A proline, its rigid ring offering a small nonpolar surface, sits in a helical stretch of this site next to a strand whose backbone is open to hydrogen bonding. The target is an archaeal protein containing the ligand-binding domain of an AsnC/Lrp transcription regulator, and the binder is a nanobody of 119 residues.

Target: MRRLELMELSGSVKAVLHLFVESGKLEDVCERLAKLPQTLDVYEVTGEYDIIAIIAVSSVEELRKFTSKVLPSVEGVKSSVTSVILHTHKRNGVETWE

Starting nanobody: QVQLVESGGGLVQAGGSLRLSCAASGSISHVSNRGWYRQAPGKQRELVAAITSDGETKYADSVKGRFTISRDNAKNTVYLQMNSLKPGDTAVYYCNLFQEVGNLTAMYWGQGTQVTVSS

The two are predicted to dock like this:
Amino acid sequence: MRRLELMELSGSVKAVLHLFVESGKLEDVCERLAKLPQTLDVYEVTGEYDIIAIIAVSSVEELRKFTSKVLPSVEGVKSSVTSVILHTHKRNGVETWE
Amino acid sequence: QVQLVESGGGLVQAGGSLRLSCAASGSISHVSNRGWYRQAPGKQRELVAAITSDGETKYADSVKGRFTISRDNAKNTVYLQMNSLKPGDTAVYYCNLFQEVGNLTAMYWGQGTQVTVSS
Repeated sequence: MRRLELMELSGSVKAVLHLFVESGKLEDVCERLAKLPQTLDVYEVTGEYDIIAIIAVSSVEELRKFTSKVLPSVEGVKSSVTSVILHTHKRNGVETWE
Repeated sequence: QVQLVESGGGLVQAGGSLRLSCAASGSISHVSNRGWYRQAPGKQRELVAAITSDGETKYADSVKGRFTISRDNAKNTVYLQMNSLKPGDTAVYYCNLFQEVGNLTAMYWGQGTQVTVSS
């Protein structure tokens, strides 16, 4: 059983979003992301991306719906990369055990 | 990185036709989906049409029978043939492209092209 299948059975699939946004749209995109029910965290960052966000959904199918339907509805995004979180080793300063 | 450029928009009379093009350039690989979305003033962006890597197509109910999505993989280009245009089709049309490799999904947008349908 693949790690993604195990995550579905546990009822939690998490992902990291890296977003690059249109000039002048940073605040709007952050506000829109922060209001999404799937969003756990939204960060403005330095570097090659403008925003990093953490999302959680209940299944791989829900992740596909998020990336195909929800994320495209967010105005001001030039591009995004979604990386599935396979395992959390530490969160908020506390080591985690799946 | 992938860059998308839409073209083919413009002003057209109701009942007319337009063909939109979306050319992709850059590091193009493992394309899973190409799509067209539109956004009218004061409205949310909505999916108009999409085509998968397998060639499966999907259309919004409001455009079925009037719009056709197609692609030319040799040119990394997708098209939207828009027939029987109505004033309600007036919007900025955006293309997007998804790449999927393992557990990584990348999505890119074009800049948009304006379509205006006069009555």

Nothing here has been measured: every structure and every verdict on binding is a prediction. Residues are numbered sequentially along each chain, without an antibody numbering scheme.

At the start, the binder's CDR3 runs along the target's strand. Binder N103, T105, M107 and the framework residue W109 make backbone hydrogen bonds with target V84, T82, S80 and K78, respectively. The proline, target P72, meets binder Y37, M107 and W109. Each variant is built on the best design so far, called the template, and compared with it.

## Positions 98 and 103

Should F to Q at position 98 and N to S at position 103 go into the affinity-maturation round? No; together they seem to undermine predicted binding severely. In the template, these CDR3 residues rest against target T67 and bond to the backbone of target V84, respectively. The variant has no reliable modelled pose, so neither mutation can be singled out, and both are dropped.

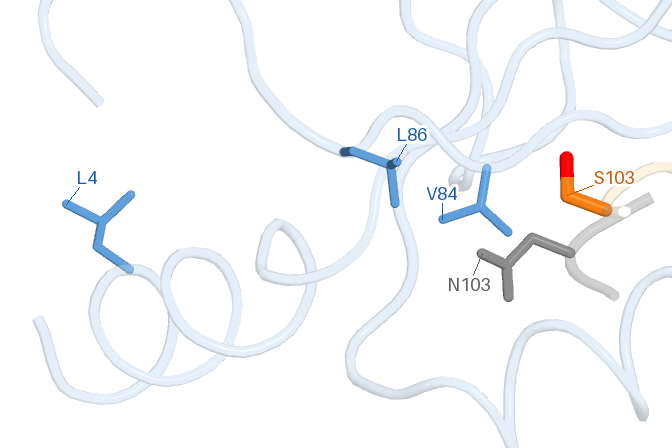
N to S at position 103 is shown with target L4, V84 and L86, the old side chain in gray, the new in orange and the target's residues in blue. Throughout, dashed lines are the polar contacts of just the one model drawn; only those that persist from model to model count as bonds in the text.

## Position 103

Would ordering N to L at position 103 give a better predicted binder? Yes, a far better one. The asparagine's contact is a backbone hydrogen bond with target V84, whereas leucine lies against target L4 and V84. Covering these nonpolar side chains with another probably explains the gain. L103 joins the template.

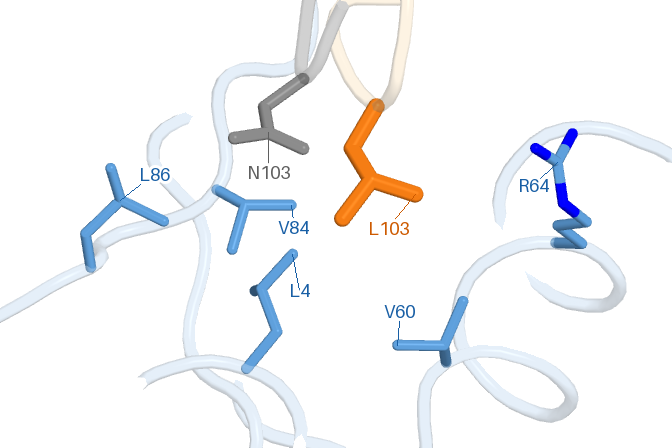
N to L at position 103 is shown with target L4, V60, R64, V84 and L86.

## Positions 105 and 106

Do T to F at position 105 and A to S at position 106 give the target a stronger partner? No, a roughly equivalent one is predicted. Binder F105 keeps the backbone bond to target T82 and reaches helix residues L63, R64 and T67. Serine, like alanine, only grazes target S80 and V81. Binder F98 and E100 also settle against target S68 and R64, respectively, yet the added contact brings no clear benefit. The template stays.

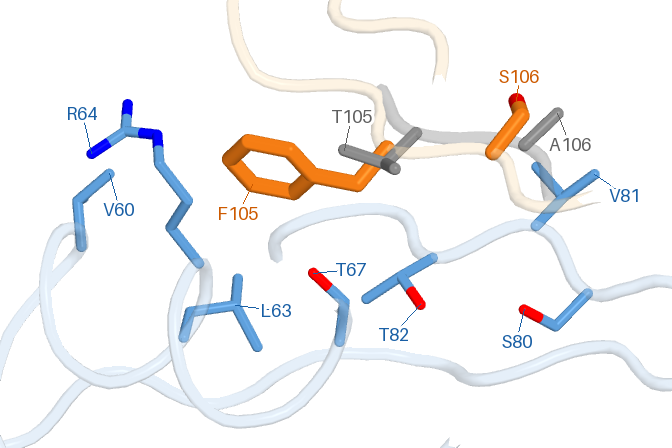
T to F at position 105 and A to S at position 106 are shown with target L63, R64, T67, S80, V81 and T82.

## Positions 100 and 105

Do E to N at position 100 and T to Y at position 105 belong in the next round? No; predicted binding falls steeply. In the template, E100 of CDR3 forms a salt bridge with target R64, but the shorter, neutral asparagine finds no lasting contact. Tyrosine keeps the backbone bond and leans on target L63, R64, T67 and T82. Losing the charge pair or crowding in a hydroxyl could be costly, and this variant cannot separate the two.

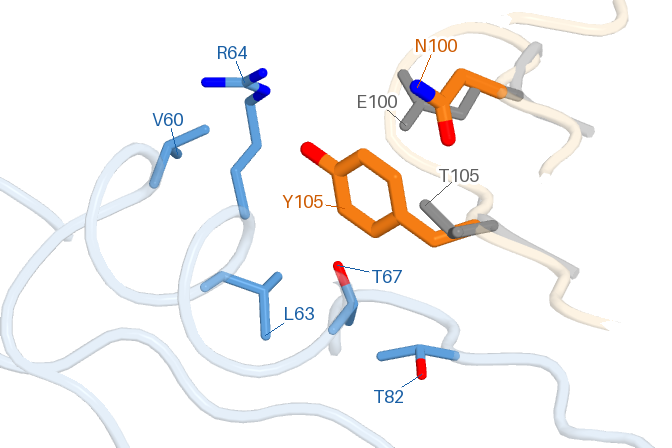
T to Y at position 105 and E to N at position 100 are shown with target L63, R64, T67 and T82.

## Position 105

Would T to F at position 105, ordered alone, make a better binder? No, it is predicted to make a worse one. The ring adds contact with target L63, R64, T67 and T82, the backbone bond survives, and binder F98 gains contact with target T67. These contacts do not explain the decline, and the template keeps its threonine.

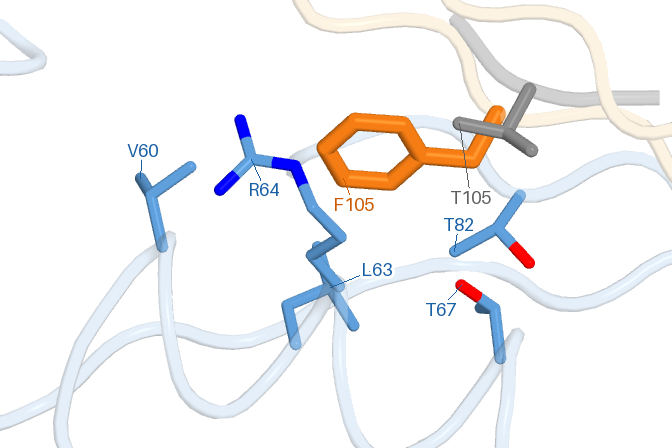
T to F at position 105 is shown with target V60, L63, R64, T67 and T82.

## Positions 102 and 103

Could G to R at position 102 with L to M at position 103 offer the target a stronger partner? No, a much weaker one is predicted. In the template, G102 has no lasting target contact, while L103 covers target L4 and V84. The variant cannot be placed with confidence. The loop may need glycine's flexibility, leucine's shape or both, and neither mutation is kept.

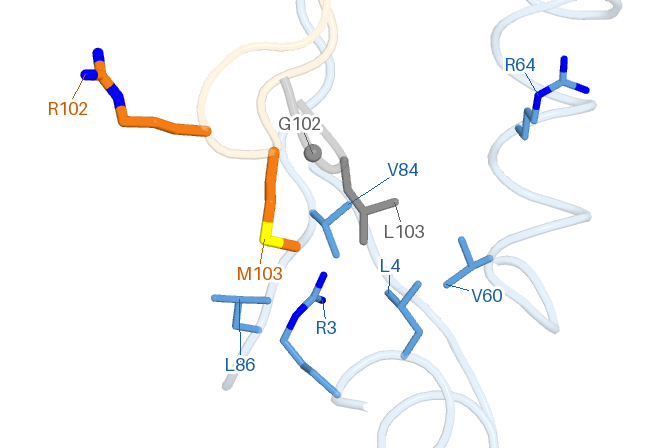
L to M at position 103 and G to R at position 102 are shown with target R3, L4, V84 and L86.

## Another side chain at position 103

Should L to I at position 103 go forward? No; it seems to undermine predicted binding badly. Leucine's contact with target L4 and V84 gives way to an uncertain pose. Isoleucine is equally large and similarly nonpolar but branches closer to the backbone, which suggests that shape matters here. Leucine stays.

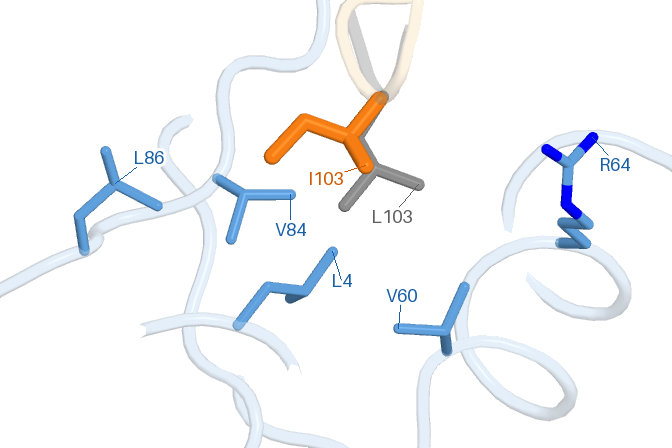
L to I at position 103 is shown with target L4, V60, R64, V84 and L86.

## Positions 98 and 108

Would ordering F to Q at position 98 with Y to W at position 108 improve the binder? No, the prediction is far worse. In the template, F98 only brushes target T67, S68 and P72, while Y108, at the end of CDR3, rests on target S79. No dependable pose emerges. Both variants containing Q98 share that result, which casts suspicion on glutamine without isolating it.

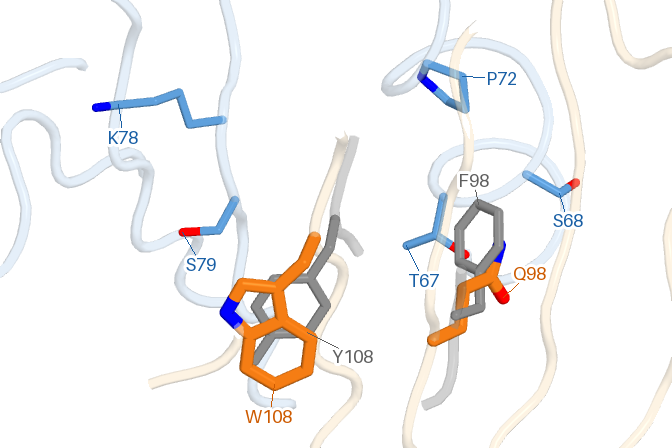
Y to W at position 108 and F to Q at position 98 are shown with target T67, S68, P72, K78 and S79.

## Another pair at positions 100 and 105

Do E to Q at position 100 and T to F at position 105 yield a stronger partner? No, a weaker one is expected. Neutral glutamine gives up the salt bridge and hardly meets target R64. Binder F105 keeps its backbone bond and covers target L63, R64 and T67, while F98 gains contact with target T67 and S68. Since F105 alone is also worse, the lost charge cannot be assigned the blame. The template is unchanged.

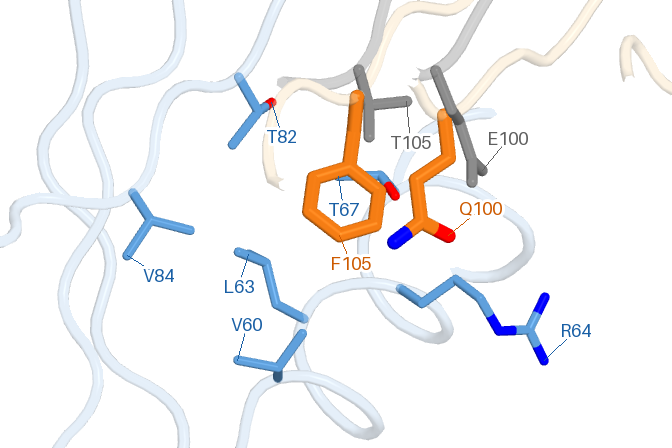
T to F at position 105 and E to Q at position 100 are shown with target L63, R64, T67 and T82.

## Positions 104 and 106

Should L to Y at position 104 and A to Y at position 106 enter affinity maturation? No; they appear to cut predicted binding sharply. Binder L104 lies across target V81 and S83, but tyrosine holds only S83. Y106 meets V81 more fully than alanine does. Two large rings on the same face of the binder's strand may be hard to accommodate, though their separate effects are unknown.

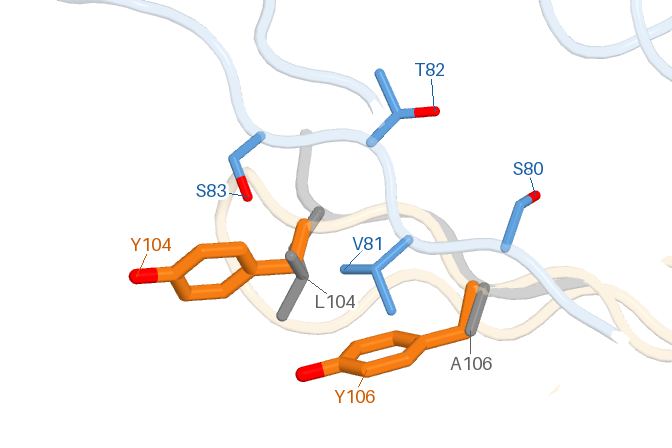
L to Y at position 104 and A to Y at position 106 are shown with target S80, V81, T82 and S83.

## Positions 98 and 102

Would F to M at position 98 with G to Y at position 102 be a better binder to order? No, it is modelled as far worse. Of the light contacts F98 makes with target T67, S68 and P72, methionine retains only T67. Tyrosine, like glycine, finds no stable partner, and binder M107 loses contact with target L71. Either mutation might disturb the loop, and both are left behind.

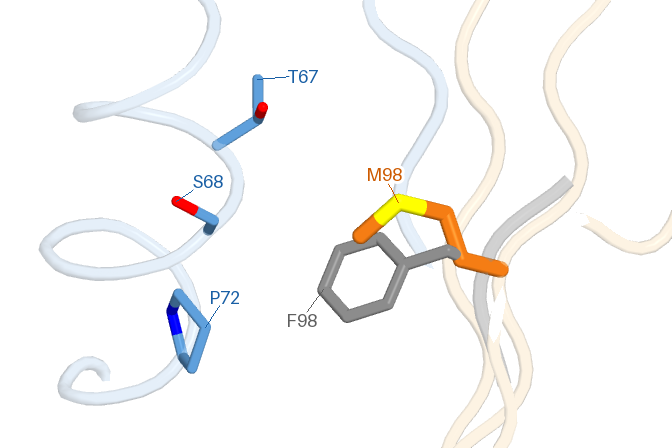
F to M at position 98 is shown with target T67, S68 and P72.

## Position 108

Does Y to L at position 108 give the target a stronger partner? No, a far weaker one is predicted. Tyrosine lies against target S79, whereas leucine only skims K78 and S79. A flat ring probably covers this part of the strand better than a shorter, branched side chain, so Y108 remains.

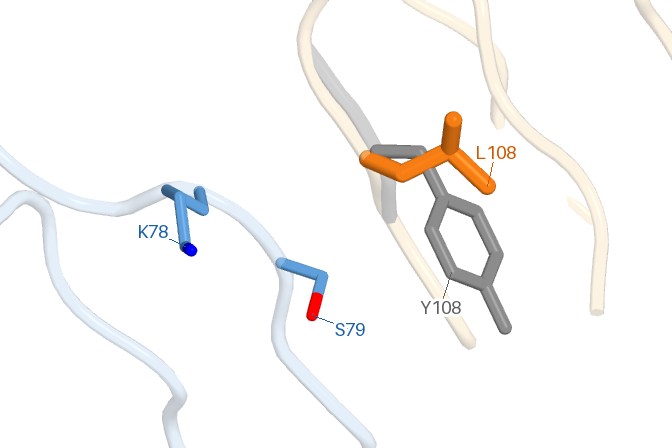
Y to L at position 108 is shown with target K78 and S79.

## Another side chain at position 108

Is Y to R at position 108 one for the maturation round? No; it seems to reduce predicted binding. Arginine preserves the contact with target S79, perhaps through its flat tip, but binder M107 loses target L71. The decline is smaller than with leucine, which fits the idea that covering S79 helps without being sufficient. Tyrosine is retained.

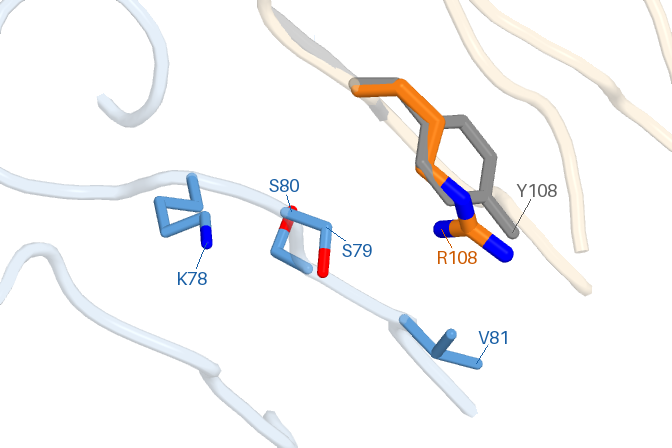
Y to R at position 108 is shown with target K78, S79, S80 and V81.

## Positions 104 and 105

Would ordering L to I at position 104 and T to N at position 105 give a better binder? No, a worse one is predicted. Leucine's firm contact with target V81 and S83 becomes a glancing one along V81, T82 and S83. Asparagine keeps the backbone bond to target T82 and adds contact with T67. The contacts do not reveal which mutation is responsible, and the pair is dropped.

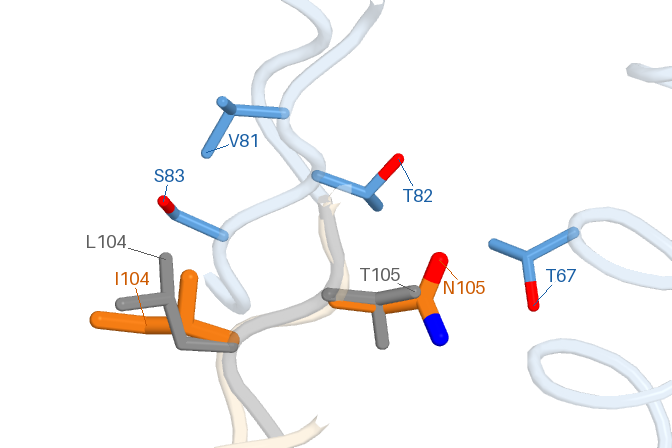
T to N at position 105 and L to I at position 104 are shown with target T67, V81, T82 and S83.

## Position 104

Might L to D at position 104 make a stronger partner for the target? No, the predicted binding is about equivalent. Aspartate gives up target V81, keeps S83 and forms a hydrogen bond to the backbone of V84. The polar bond may offset the lost nonpolar contact, suggesting that this position need not be hydrophobic. The template stays as it is.

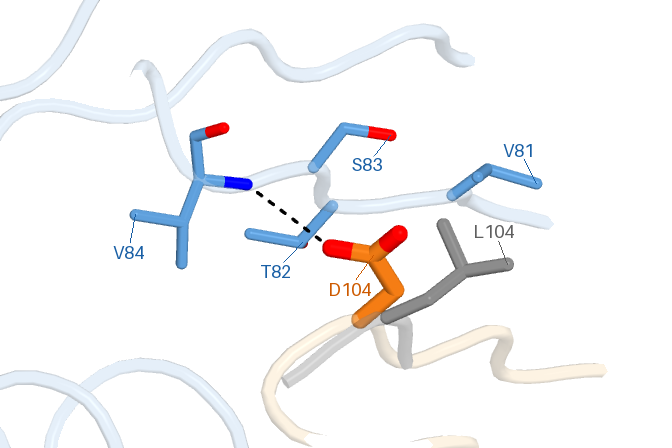
L to D at position 104 is shown with target V81, T82, S83 and V84.

## Another pair at positions 104 and 105

Should L to I at position 104 and T to F at position 105 go into the round together? Yes; they seem to boost predicted binding. Isoleucine touches the target's strand more lightly than leucine, while F105 keeps its backbone bond and covers target L63, R64 and T67. Binder F98 gains contact with target S68 and P72, and E100 with R64.

F105 alone is worse, and so is I104 beside N105, so the benefit appears to depend on the combination. Isoleucine favors an extended backbone and may help seat the neighboring ring. Both mutations join the template.

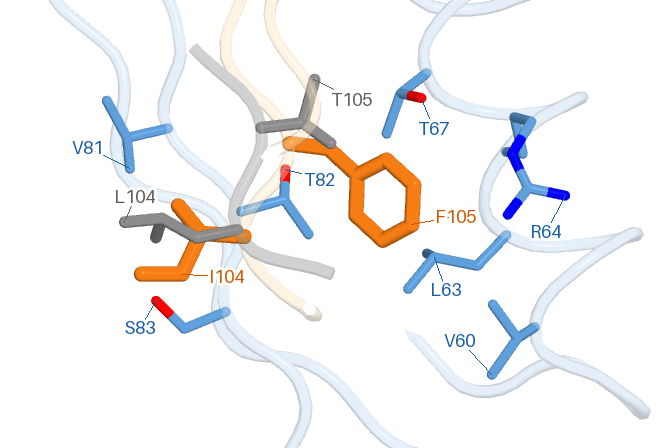
T to F at position 105 and L to I at position 104 are shown with target L63, R64, T67, V81, T82 and S83.

## Positions 58 and 106

Would K to E at position 58 with A to H at position 106 deliver a better binder? Yes, a better one is predicted. K58, in CDR2, has no steady contact in the template, though in the starting design it lies near the like-charged target K69. Glutamate forms a salt bridge with that lysine. Histidine rests on target V81, which alanine only grazes, and binder F105 adds contact with target T82. Either mutation could contribute, and both are carried forward.

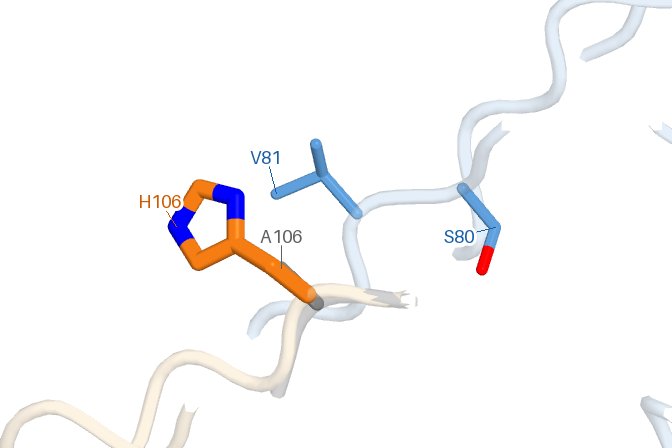
A to H at position 106 is shown with target S80 and V81.

## Position 29

Does S to D at position 29 give the target a stronger partner? No, the prediction is essentially unchanged. Neither side chain at this CDR1 position makes a lasting target contact, so the added charge presumably has nothing to pair with. The template keeps serine.

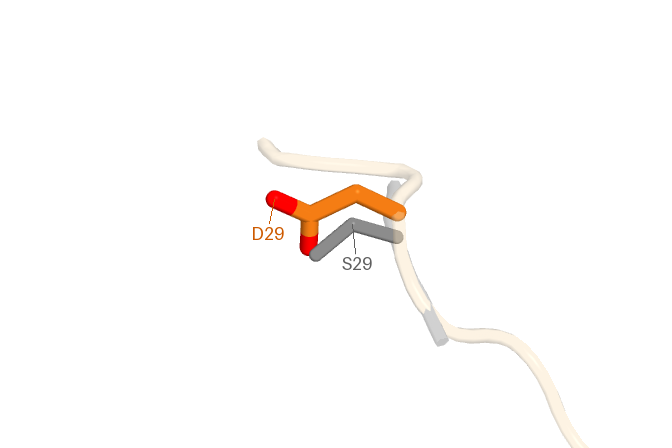
S to D at position 29 is shown, with no target residue close enough to draw.

## Another pair at positions 98 and 103

Should F to I at position 98 and L to I at position 103 be taken forward? No; they seem to weaken predicted binding. Binder F98 contacts target S68 and P72, while isoleucine shifts to T67 and S68. I103 meets target M1, L4 and V84, just as leucine does in this template, and framework R45 gains contact with target E75. Leaving the proline may hurt, but I103 also fares poorly alone in an earlier template, so the cause is unsettled.

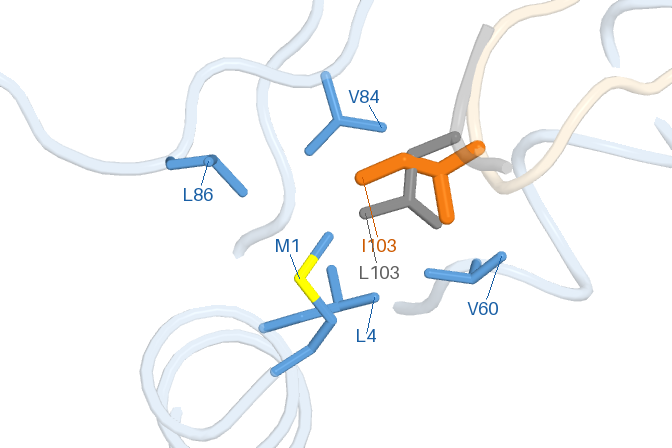
L to I at position 103 is shown with target M1, L4, V60, V84 and L86.

## What this target wants

The best design overall carries K to E at position 58, N to L at position 103, L to I at position 104, T to F at position 105 and A to H at position 106. It is predicted to bind far better than the starting nanobody, with a confidently modelled interface.

Final nanobody: QVQLVESGGGLVQAGGSLRLSCAASGSISHVSNRGWYRQAPGKQRELVAAITSDGETEYADSVKGRFTISRDNAKNTVYLQMNSLKPGDTAVYYCNLFQEVGLIFHMYWGQGTQVTVSS

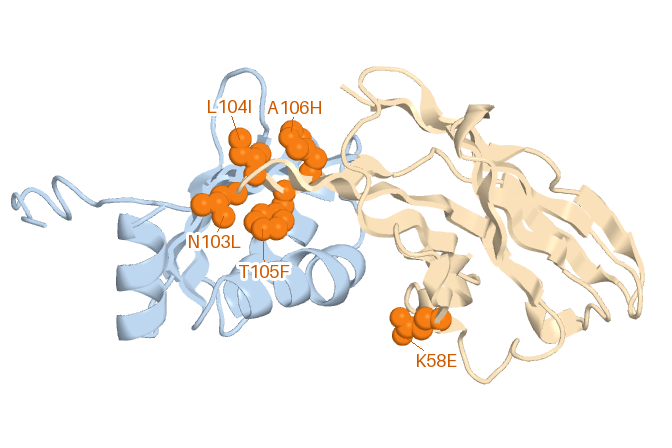
The whole final complex is shown with the target in pale blue, the binder in pale orange and the side chains that differ from the start as orange spheres.

The predictions favor a CDR3 that pairs with the target's strand, through backbone bonds from binder F105, M107 and W109 to target T82, S80 and K78. The clearest side-chain preference is leucine at binder position 103, against the nonpolar target M1, L4 and V84. They also favor tyrosine at 108 over target S79, and phenylalanine at 105 against L63, R64 and T67 when isoleucine occupies 104.

Around target P72, the favored design keeps aromatic or nonpolar side chains at binder positions 37, 98, 107 and 109. Its polar contacts pair binder E100 with target R64, E58 with K69, and Q39 with E75. E58 and H106, which covers target V81, are supported only as a pair.

The predictions argue against isoleucine at 103, leucine or arginine at 108, and phenylalanine at 105 on its own. Every variant that replaces F98, E100 or G102 also fares worse, though always with a second mutation, so keeping these residues is a precaution. Above all, the predictions favor judging neighboring side chains together, since more contact with this target does not by itself mean better predicted binding.